A glutamate in the N-terminal loop stood out on the target, a HIT domain-containing protein from an Actinomycetes bacterium: basic side chains of the starting nanobody gathered around it. The structures and binding effects described here were all computed, not measured.

Target sequence: MPDECLFCKLVREGEHVGKTDGFVAIRDANPKAETHLLVLPERHVDTFRDVAAFPPHEAKRMLDFVAETARDAGLSDYRVVVNVGERAGQTIFHLHWHVLGGRVSGMPV

Starting nanobody: EVQLVESGGGLVQAGESLRLSCAASGSIASATFLGWYRQPPGKQREGVAAIYPFDILEYAESVKGRFAISKANAKNTVYLQMNSLRPEDTAVYYCKVKILRRRYWGQGTQVTVSS

Predicted complex (target, then binder):
Amino acid sequence: MPDECLFCKLVREGEHVGKTDGFVAIRDANPKAETHLLVLPERHVDTFRDVAAFPPHEAKRMLDFVAETARDAGLSDYRVVVNVGERAGQTIFHLHWHVLGGRVSGMPV
Amino acid sequence: EVQLVESGGGLVQAGESLRLSCAASGSIASATFLGWYRQPPGKQREGVAAIYPFDILEYAESVKGRFAISKANAKNTVYLQMNSLRPEDTAVYYCKVKILRRRYWGQGTQVTVSS
């Protein structure tokens, strides 16, 4: 069956700029900064509210991979953002971390 | 609660075209998945075509180049244009929409393609 979730599809079939056990990094299709990457688990977890689904070692690996993704992209200064829920700007319900570096555009602070 | 009603099915000869519609009772503008599935006689339901966010489209290999999925948000409707129909396209066609965490299915419309 085709995936219902775009990010599940991109984990499976998409171009990854980085990968670790259980997590991938991809480019955001609609970048809001000079560098705009997304870090997402391979496993489908809807929101940050559901992080308890990760065992401690996986959760640590996720955080480390977010930092590694920024470093590998050549970023010394960057933002890490997770939107939680529709009213906070989450449009795709598959947990993803925004990594934003360089000149940032169109993002409220 | 969103209800989906498919229409446009029928009996056609091989090589002909049909256009299926899936009318939603509420807004589909925030949907993160819009799709068509089909269940051939005696087989499991299979995916046919999908629209993902940012208008990324996906098609089953067996229908690529012949079928086209589209939507009209103003009409809360999803479409499936089916060209060059073949007898193996015979199935009940279902529309599926995902909004937030809720999944909605239509009741299906029969498409029968005679040789």

Residues are numbered sequentially along each chain, without an antibody numbering scheme. Every edit was made in the nanobody, on the best design so far, called the baseline.

## Round 1: Position 53

Pro53 in CDR2, which rested against the target's Leu6 and Ile92, was changed to Gly. No real change in binding was expected, and the baseline stayed. Glycine only grazed Leu6, but the nanobody shifted and found contacts with the target's Met1, perhaps offsetting the loss.

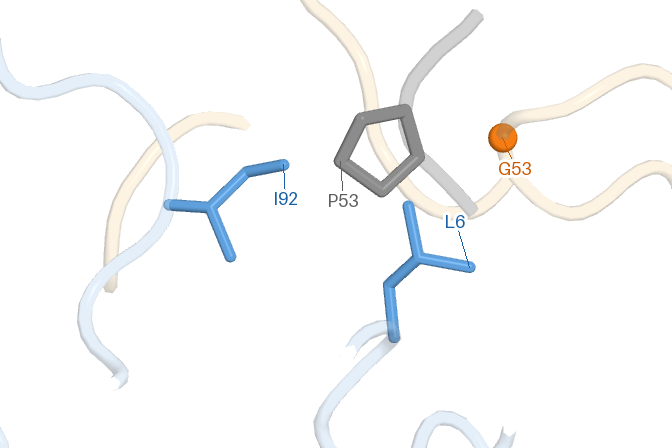
Pro53 to Gly beside Leu6 and Ile92, with the old side chain gray, the new one orange and target residues blue. Each close-up shows one of several predicted models, with close polar atoms joined by dashes; the text goes by what most predictions agree on, which may be fewer bonds.

## Round 2: Positions 33 and 56

Phe33 to Leu in CDR1 was paired with Ile56 to Thr in CDR2. The former had lain against the target's Asp3 and Glu4, the latter against Leu6. Together the edits were expected to hurt, and no reliable complex emerged. Both reduced nonpolar surface, but their effects could not be separated.

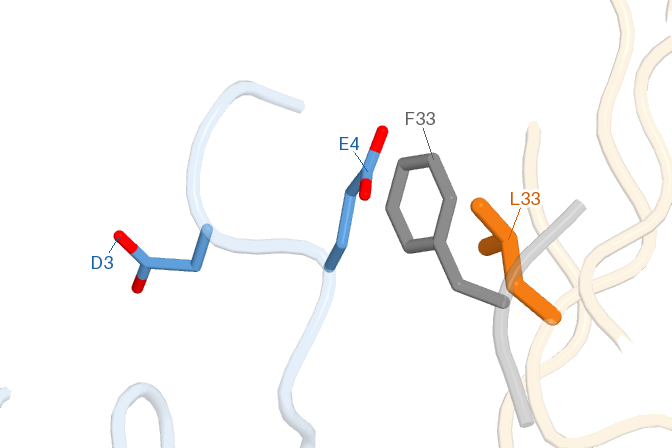
Phe33 to Leu near the target's Asp3 and Glu4.

## Round 3: Position 52

Tyr52 to Phe removed the hydroxyl from a CDR2 residue that hydrogen-bonded to the target's Asp3 backbone and lay along Asp3 to Leu6 and Lys9. This was expected to hurt. The variant could not be placed confidently, suggesting that the ring alone was insufficient.

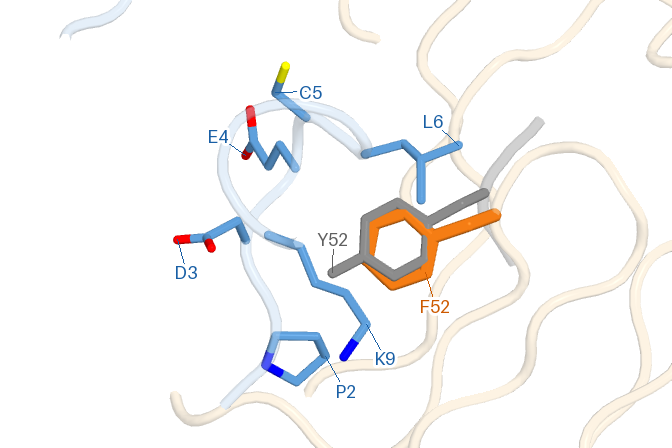
Tyr52 to Phe by target residues Pro2 to Leu6 and Lys9.

## Round 4: Position 58

Glu58 in CDR2 formed a salt bridge with the target's Lys9, close to the like charge of Glu13. Shortening it to Asp was expected to make little difference, and the baseline stood. Both the attraction and the nearby like charge persisted, probably explaining the tie.

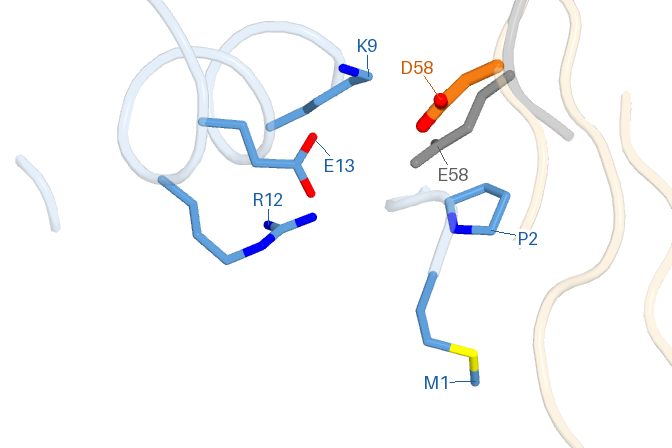
Glu58 to Asp near the target's Lys9 and Glu13.

## Round 5: Position 32

Thr32 in CDR1, which only brushed the target's Glu4 and Thr91, became Gln. The edit was expected to help and entered the baseline. Glutamine hydrogen-bonded to the backbone of the target's Thr91 and Phe93 and packed against Phe93. Its longer, amide-tipped side chain apparently reached a loop that threonine could hardly touch.

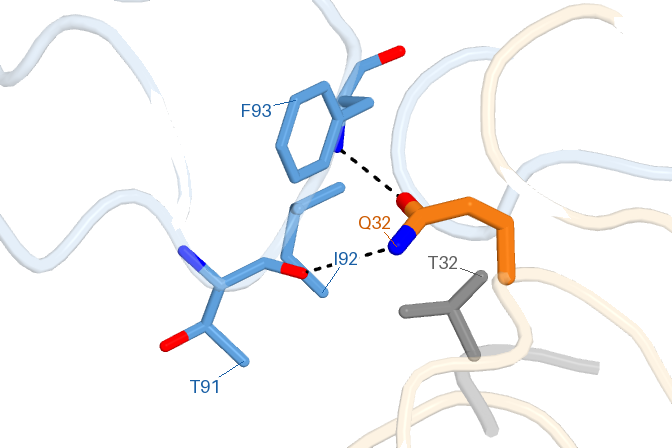
Thr32 to Gln beside the target's Thr91, Ile92 and Phe93.

## Round 6: Position 32

Next came Gln32 to Met, replacing the residue bonded to that loop. The edit was expected to hurt, and the binding position became uncertain. Methionine has similar reach but no amide, so length alone seemed inadequate.

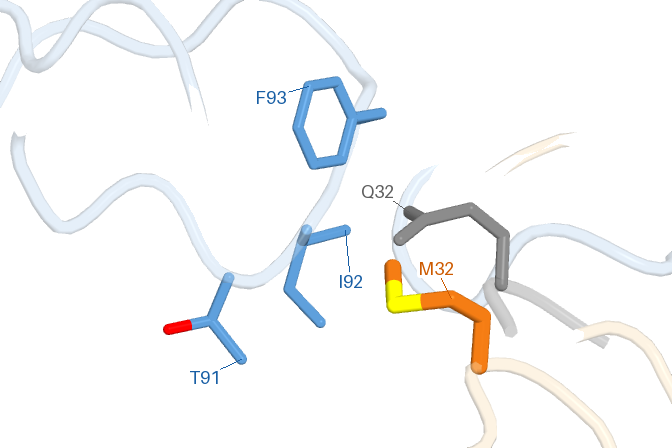
Gln32 to Met with target residues Thr91 to Phe93.

## Round 7: Position 98

Lys98 in CDR3, by now only lightly touching the target's Glu4 and His44, was changed to Thr. The change was expected to hurt. Threonine still grazed Glu4, but other contacts vanished, including Gln32's bond to target Phe93 and Arg101's salt bridge to target Asp50. The harm may have been indirect, or reflected lost positive charge near Glu4.

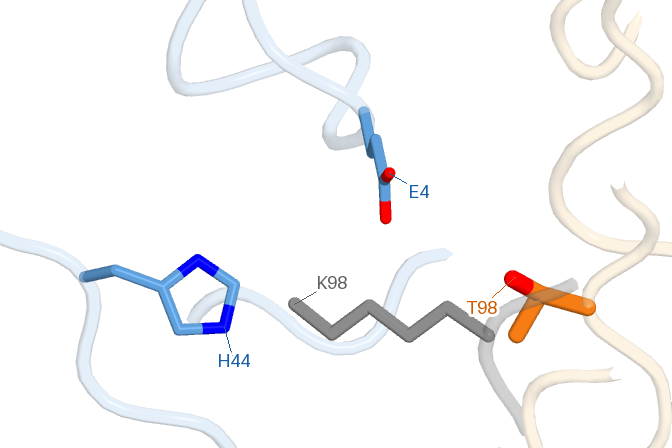
Lys98 to Thr near the target's Glu4 and His44.

## Round 8: Position 32

Gln32 to Ile put a branched side chain in place of the amide bonded to the target's Thr91 and Phe93. This was expected to hurt badly, and no trustworthy arrangement was found. Like methionine, isoleucine lacks a side-chain hydrogen-bond donor, and its shorter reach may have compounded the loss.

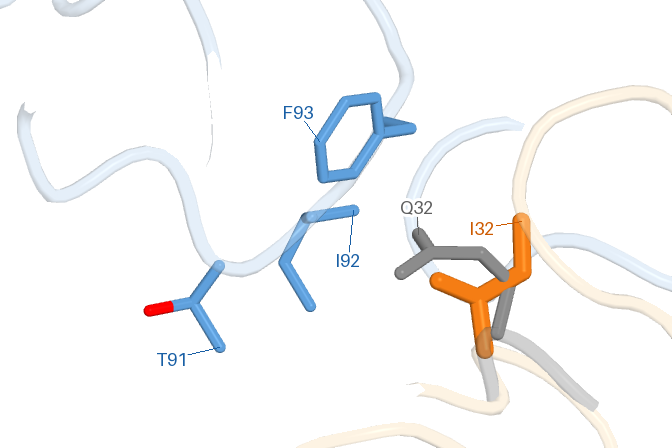
Gln32 to Ile, laid onto the earlier design's pose, by the target's Thr91 to Phe93.

## Round 9: Positions 52 and 103

Tyr52 to Asn accompanied Arg103 to Pro in CDR3. The tyrosine had bonded to the target's Asp3 backbone, and the arginine had paired with Glu4. The combination was expected to hurt greatly, leaving no dependable model. Loss of the ring, loss of the charge or proline's rigidity could each have contributed.

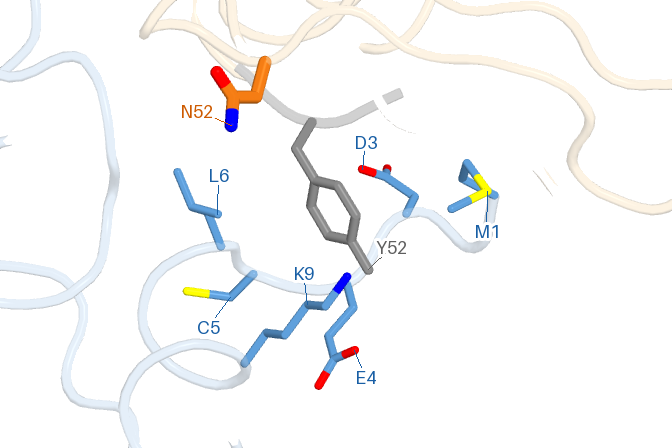
Tyr52 to Asn near the target's Met1, Asp3 to Leu6 and Lys9.

## Round 10: Position 54

Phe54 in CDR2, then resting on the target's Thr91 and Ile92, was enlarged to Trp. The edit was expected to help substantially and joined the baseline. Tryptophan contacted the target's Leu6, Phe7, Leu10, Asp28, Ala29, Leu38 and Ile92. Its larger ring system probably filled a mostly hydrophobic pocket that phenylalanine had left largely unused.

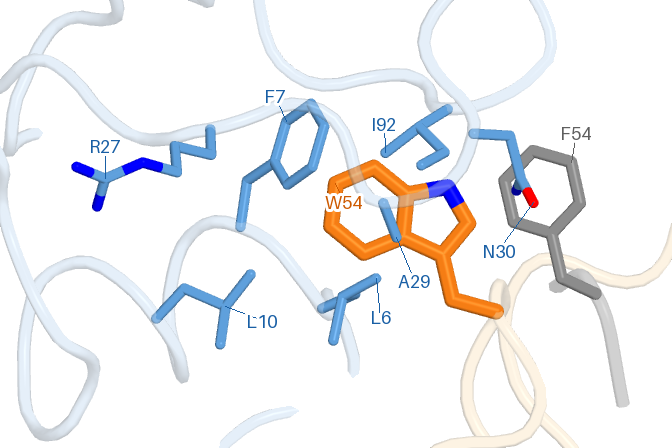
Phe54 to Trp among the target's Leu6, Phe7, Leu10, Ala29 and Ile92.

## Round 11: Positions 52 and 54

Tyr52 to Val and Trp54 to Arg replaced the rings on the target's N-terminal segment and in its pocket. The pair was expected to hurt severely. With no credible complex to inspect, lost aromatic packing and a charge facing nonpolar residues were both plausible causes.

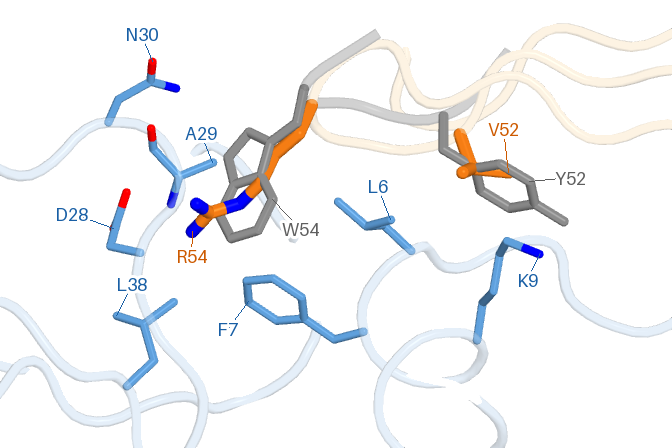
Trp54 to Arg and Tyr52 to Val, laid onto the earlier design's pose, near the target's Leu6, Phe7, Lys9 and Asp28.

## Round 12: Positions 33 and 54

Phe33, touching the target's Met1 and Glu4, became His, while Trp54 in the pocket became Met. Together they were expected to hurt considerably, and the placement was unreliable. Methionine may have underfilled the pocket, though the more polar histidine could also have mattered.

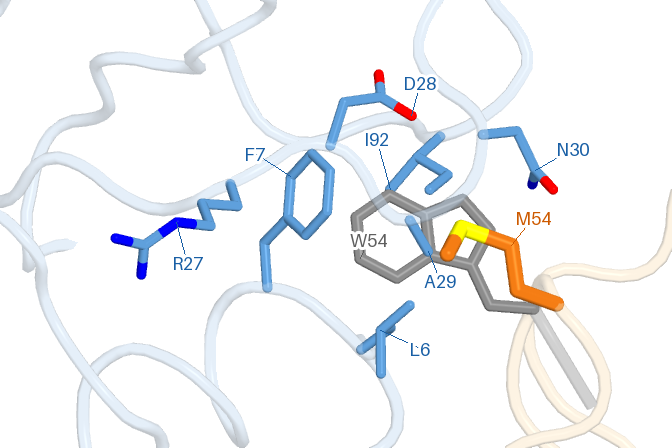
Trp54 to Met, laid onto the earlier design's pose, near the target's Leu6, Phe7, Asp28 and Ile92.

## Round 13: Positions 52 and 54

Tyr52 to Met and Trp54 to Leu put aliphatic groups in place of the rings at the N-terminal segment and pocket. These edits were expected to hurt heavily. No convincing pose formed, suggesting that hydrophobicity alone could not replace both aromatics.

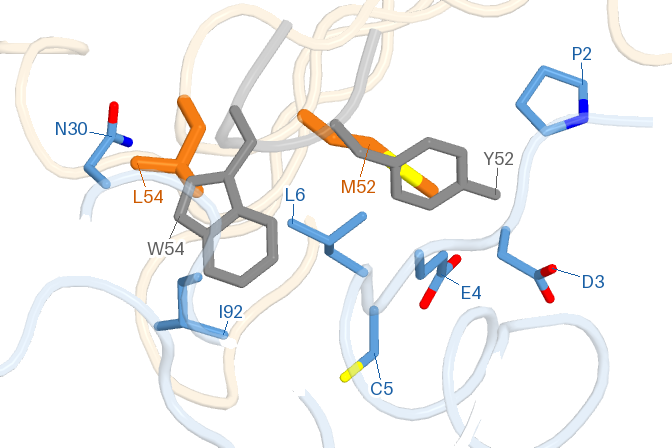
Trp54 to Leu and Tyr52 to Met near the target's Asp3 to Leu6, Asn30 and Ile92.

## Round 14: Position 58

Glu58, touching the target's Met1 and paired with Lys9, was changed to Tyr. Binding was expected to stay about level, so the baseline was kept. Tyrosine gave up the salt bridge but leaned on the target's Pro2 and removed the like charge near Glu13, possibly an even trade.

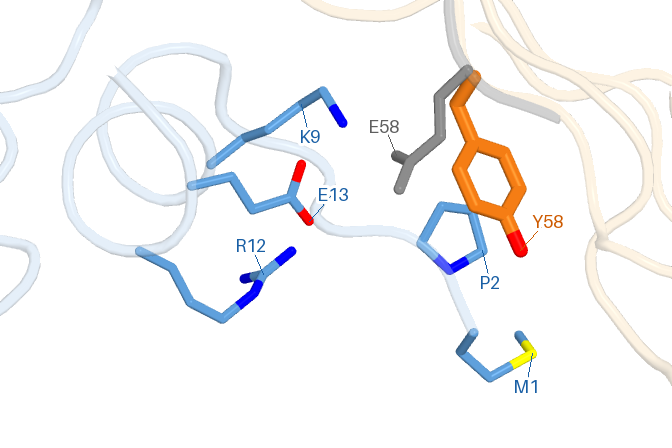
Glu58 to Tyr near the target's Met1, Pro2, Lys9 and Glu13.

## Round 15: Position 54

Trp54 to Arg, on its own, replaced the ring lodged among the target's Leu6, Phe7, Leu10 and Leu38. It was expected to hurt sharply. Arginine formed a salt bridge with the target's Asp28 but lost the pocket packing, for which an ion pair was apparently poor compensation.

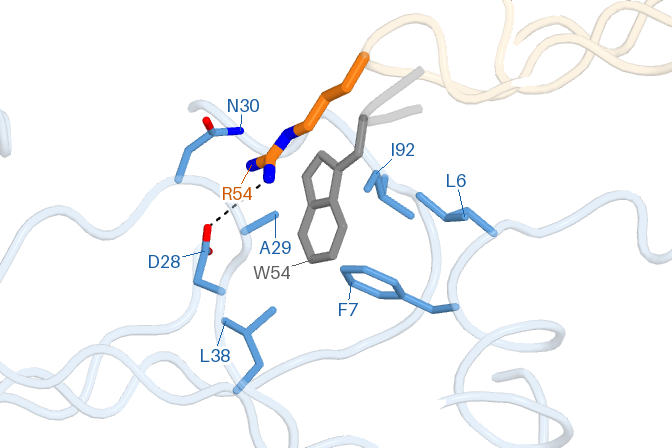
Trp54 to Arg among the target's Leu6, Phe7, Asp28 and Leu38.

## Round 16: Position 58

Glu58, the partner of the target's Lys9, became Thr. The edit was expected to hurt markedly. Threonine scarcely reached Lys9, and the nanobody's Tyr52 lost its contact there too. Since tyrosine had been tolerated without a salt bridge, the likely trouble was losing it with no substitute contact from this position.

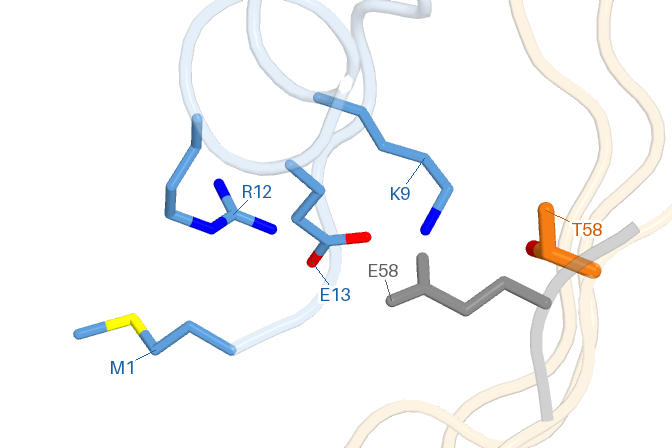
Glu58 to Thr near the target's Met1, Lys9 and Glu13.

## Round 17: Positions 52 and 101

Tyr52 to Phe was combined with Arg101 to Asp in CDR3. The tyrosine had bonded to the target's Asp3, and the arginine had formed salt bridges with Asp46 and Asp50. The pair was expected to hurt a great deal. Phenylalanine kept most of the packing without the hydrogen bond, while aspartate made no lasting contact. Charge reversal beside an acidic patch probably added to the cost seen in round 3.

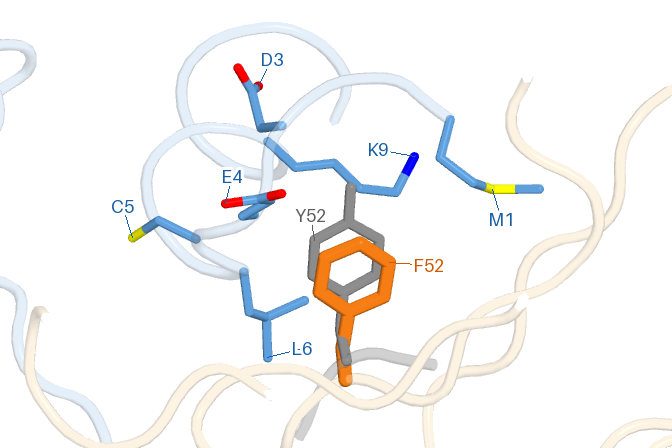
Tyr52 to Phe by the target's Met1, Asp3 to Leu6 and Lys9.

## Round 18: Positions 100 and 103

Leu100 to Gly and Arg103 to Lys altered CDR3, where the leucine had touched the target's Glu86 and Phe93 and the arginine had paired with Glu4. Together they were expected to help, and both were kept. Gly100's backbone hydrogen-bonded to Glu86, while Lys103 had no steady partner. The nanobody's Lys98 gained a bond to the Glu4 backbone and Arg101 settled against Phe93, although Gln32 lost its bond to Thr91. A more flexible loop may have fitted better, but neither edit was tested alone.

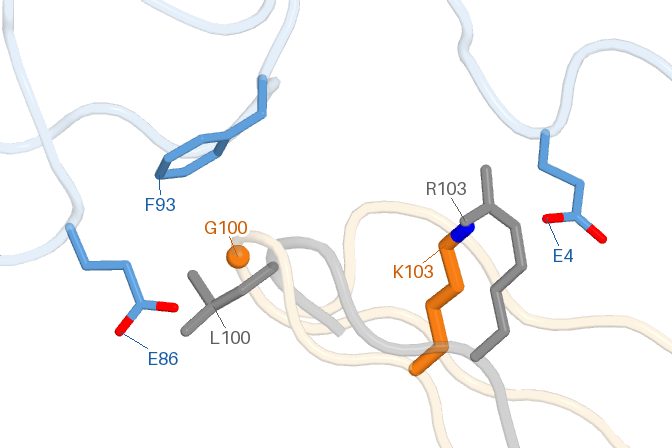
Leu100 to Gly and Arg103 to Lys with the target's Glu4, Glu86 and Phe93.

The best design overall carried Thr32 to Gln, Phe54 to Trp, Leu100 to Gly and Arg103 to Lys. It had a confidently modelled interface and was predicted to bind far better than the starting nanobody.

Final nanobody: EVQLVESGGGLVQAGESLRLSCAASGSIASAQFLGWYRQPPGKQREGVAAIYPWDILEYAESVKGRFAISKANAKNTVYLQMNSLRPEDTAVYYCKVKIGRRKYWGQGTQVTVSS

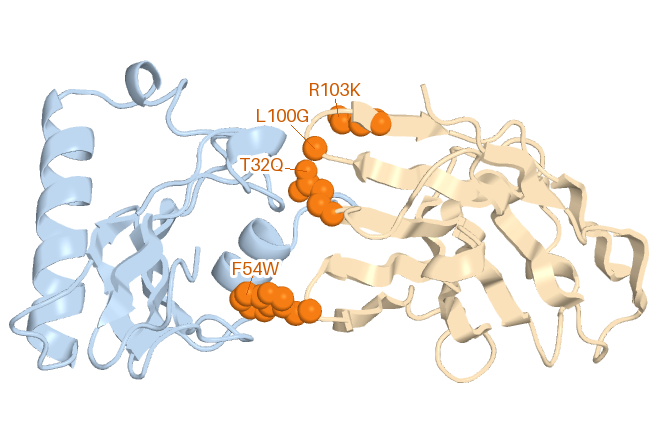
The final complex, with the target pale blue, the nanobody pale orange and side chains that differ from the start as orange spheres.

The predictions favored a large aromatic at nanobody position 54, with tryptophan filling the pocket around the target's Leu6, Phe7, Leu10 and Leu38. Position 32 did best with glutamine, whose amide reached the target's Phe93 backbone. Position 52 favored tyrosine along the target's N-terminal segment, though its hydrogen bond to Asp3 was absent from the final model. In CDR3, the basic Lys96, Lys98, Arg101 and Arg102 met the target's acidic Glu4, Asp46 and Glu86, and Gly100 offered its backbone to Glu86.

Position 53 tolerated glycine, and position 58 accepted either acid or tyrosine. The predictions argued against arginine at 54, nonpolar replacements at 32, phenylalanine at 52 and threonine at 58 or 98. Smaller hydrophobics at 54, replacements at 33 or 56 and an acid at 101 also fared poorly, but only in combination with other edits.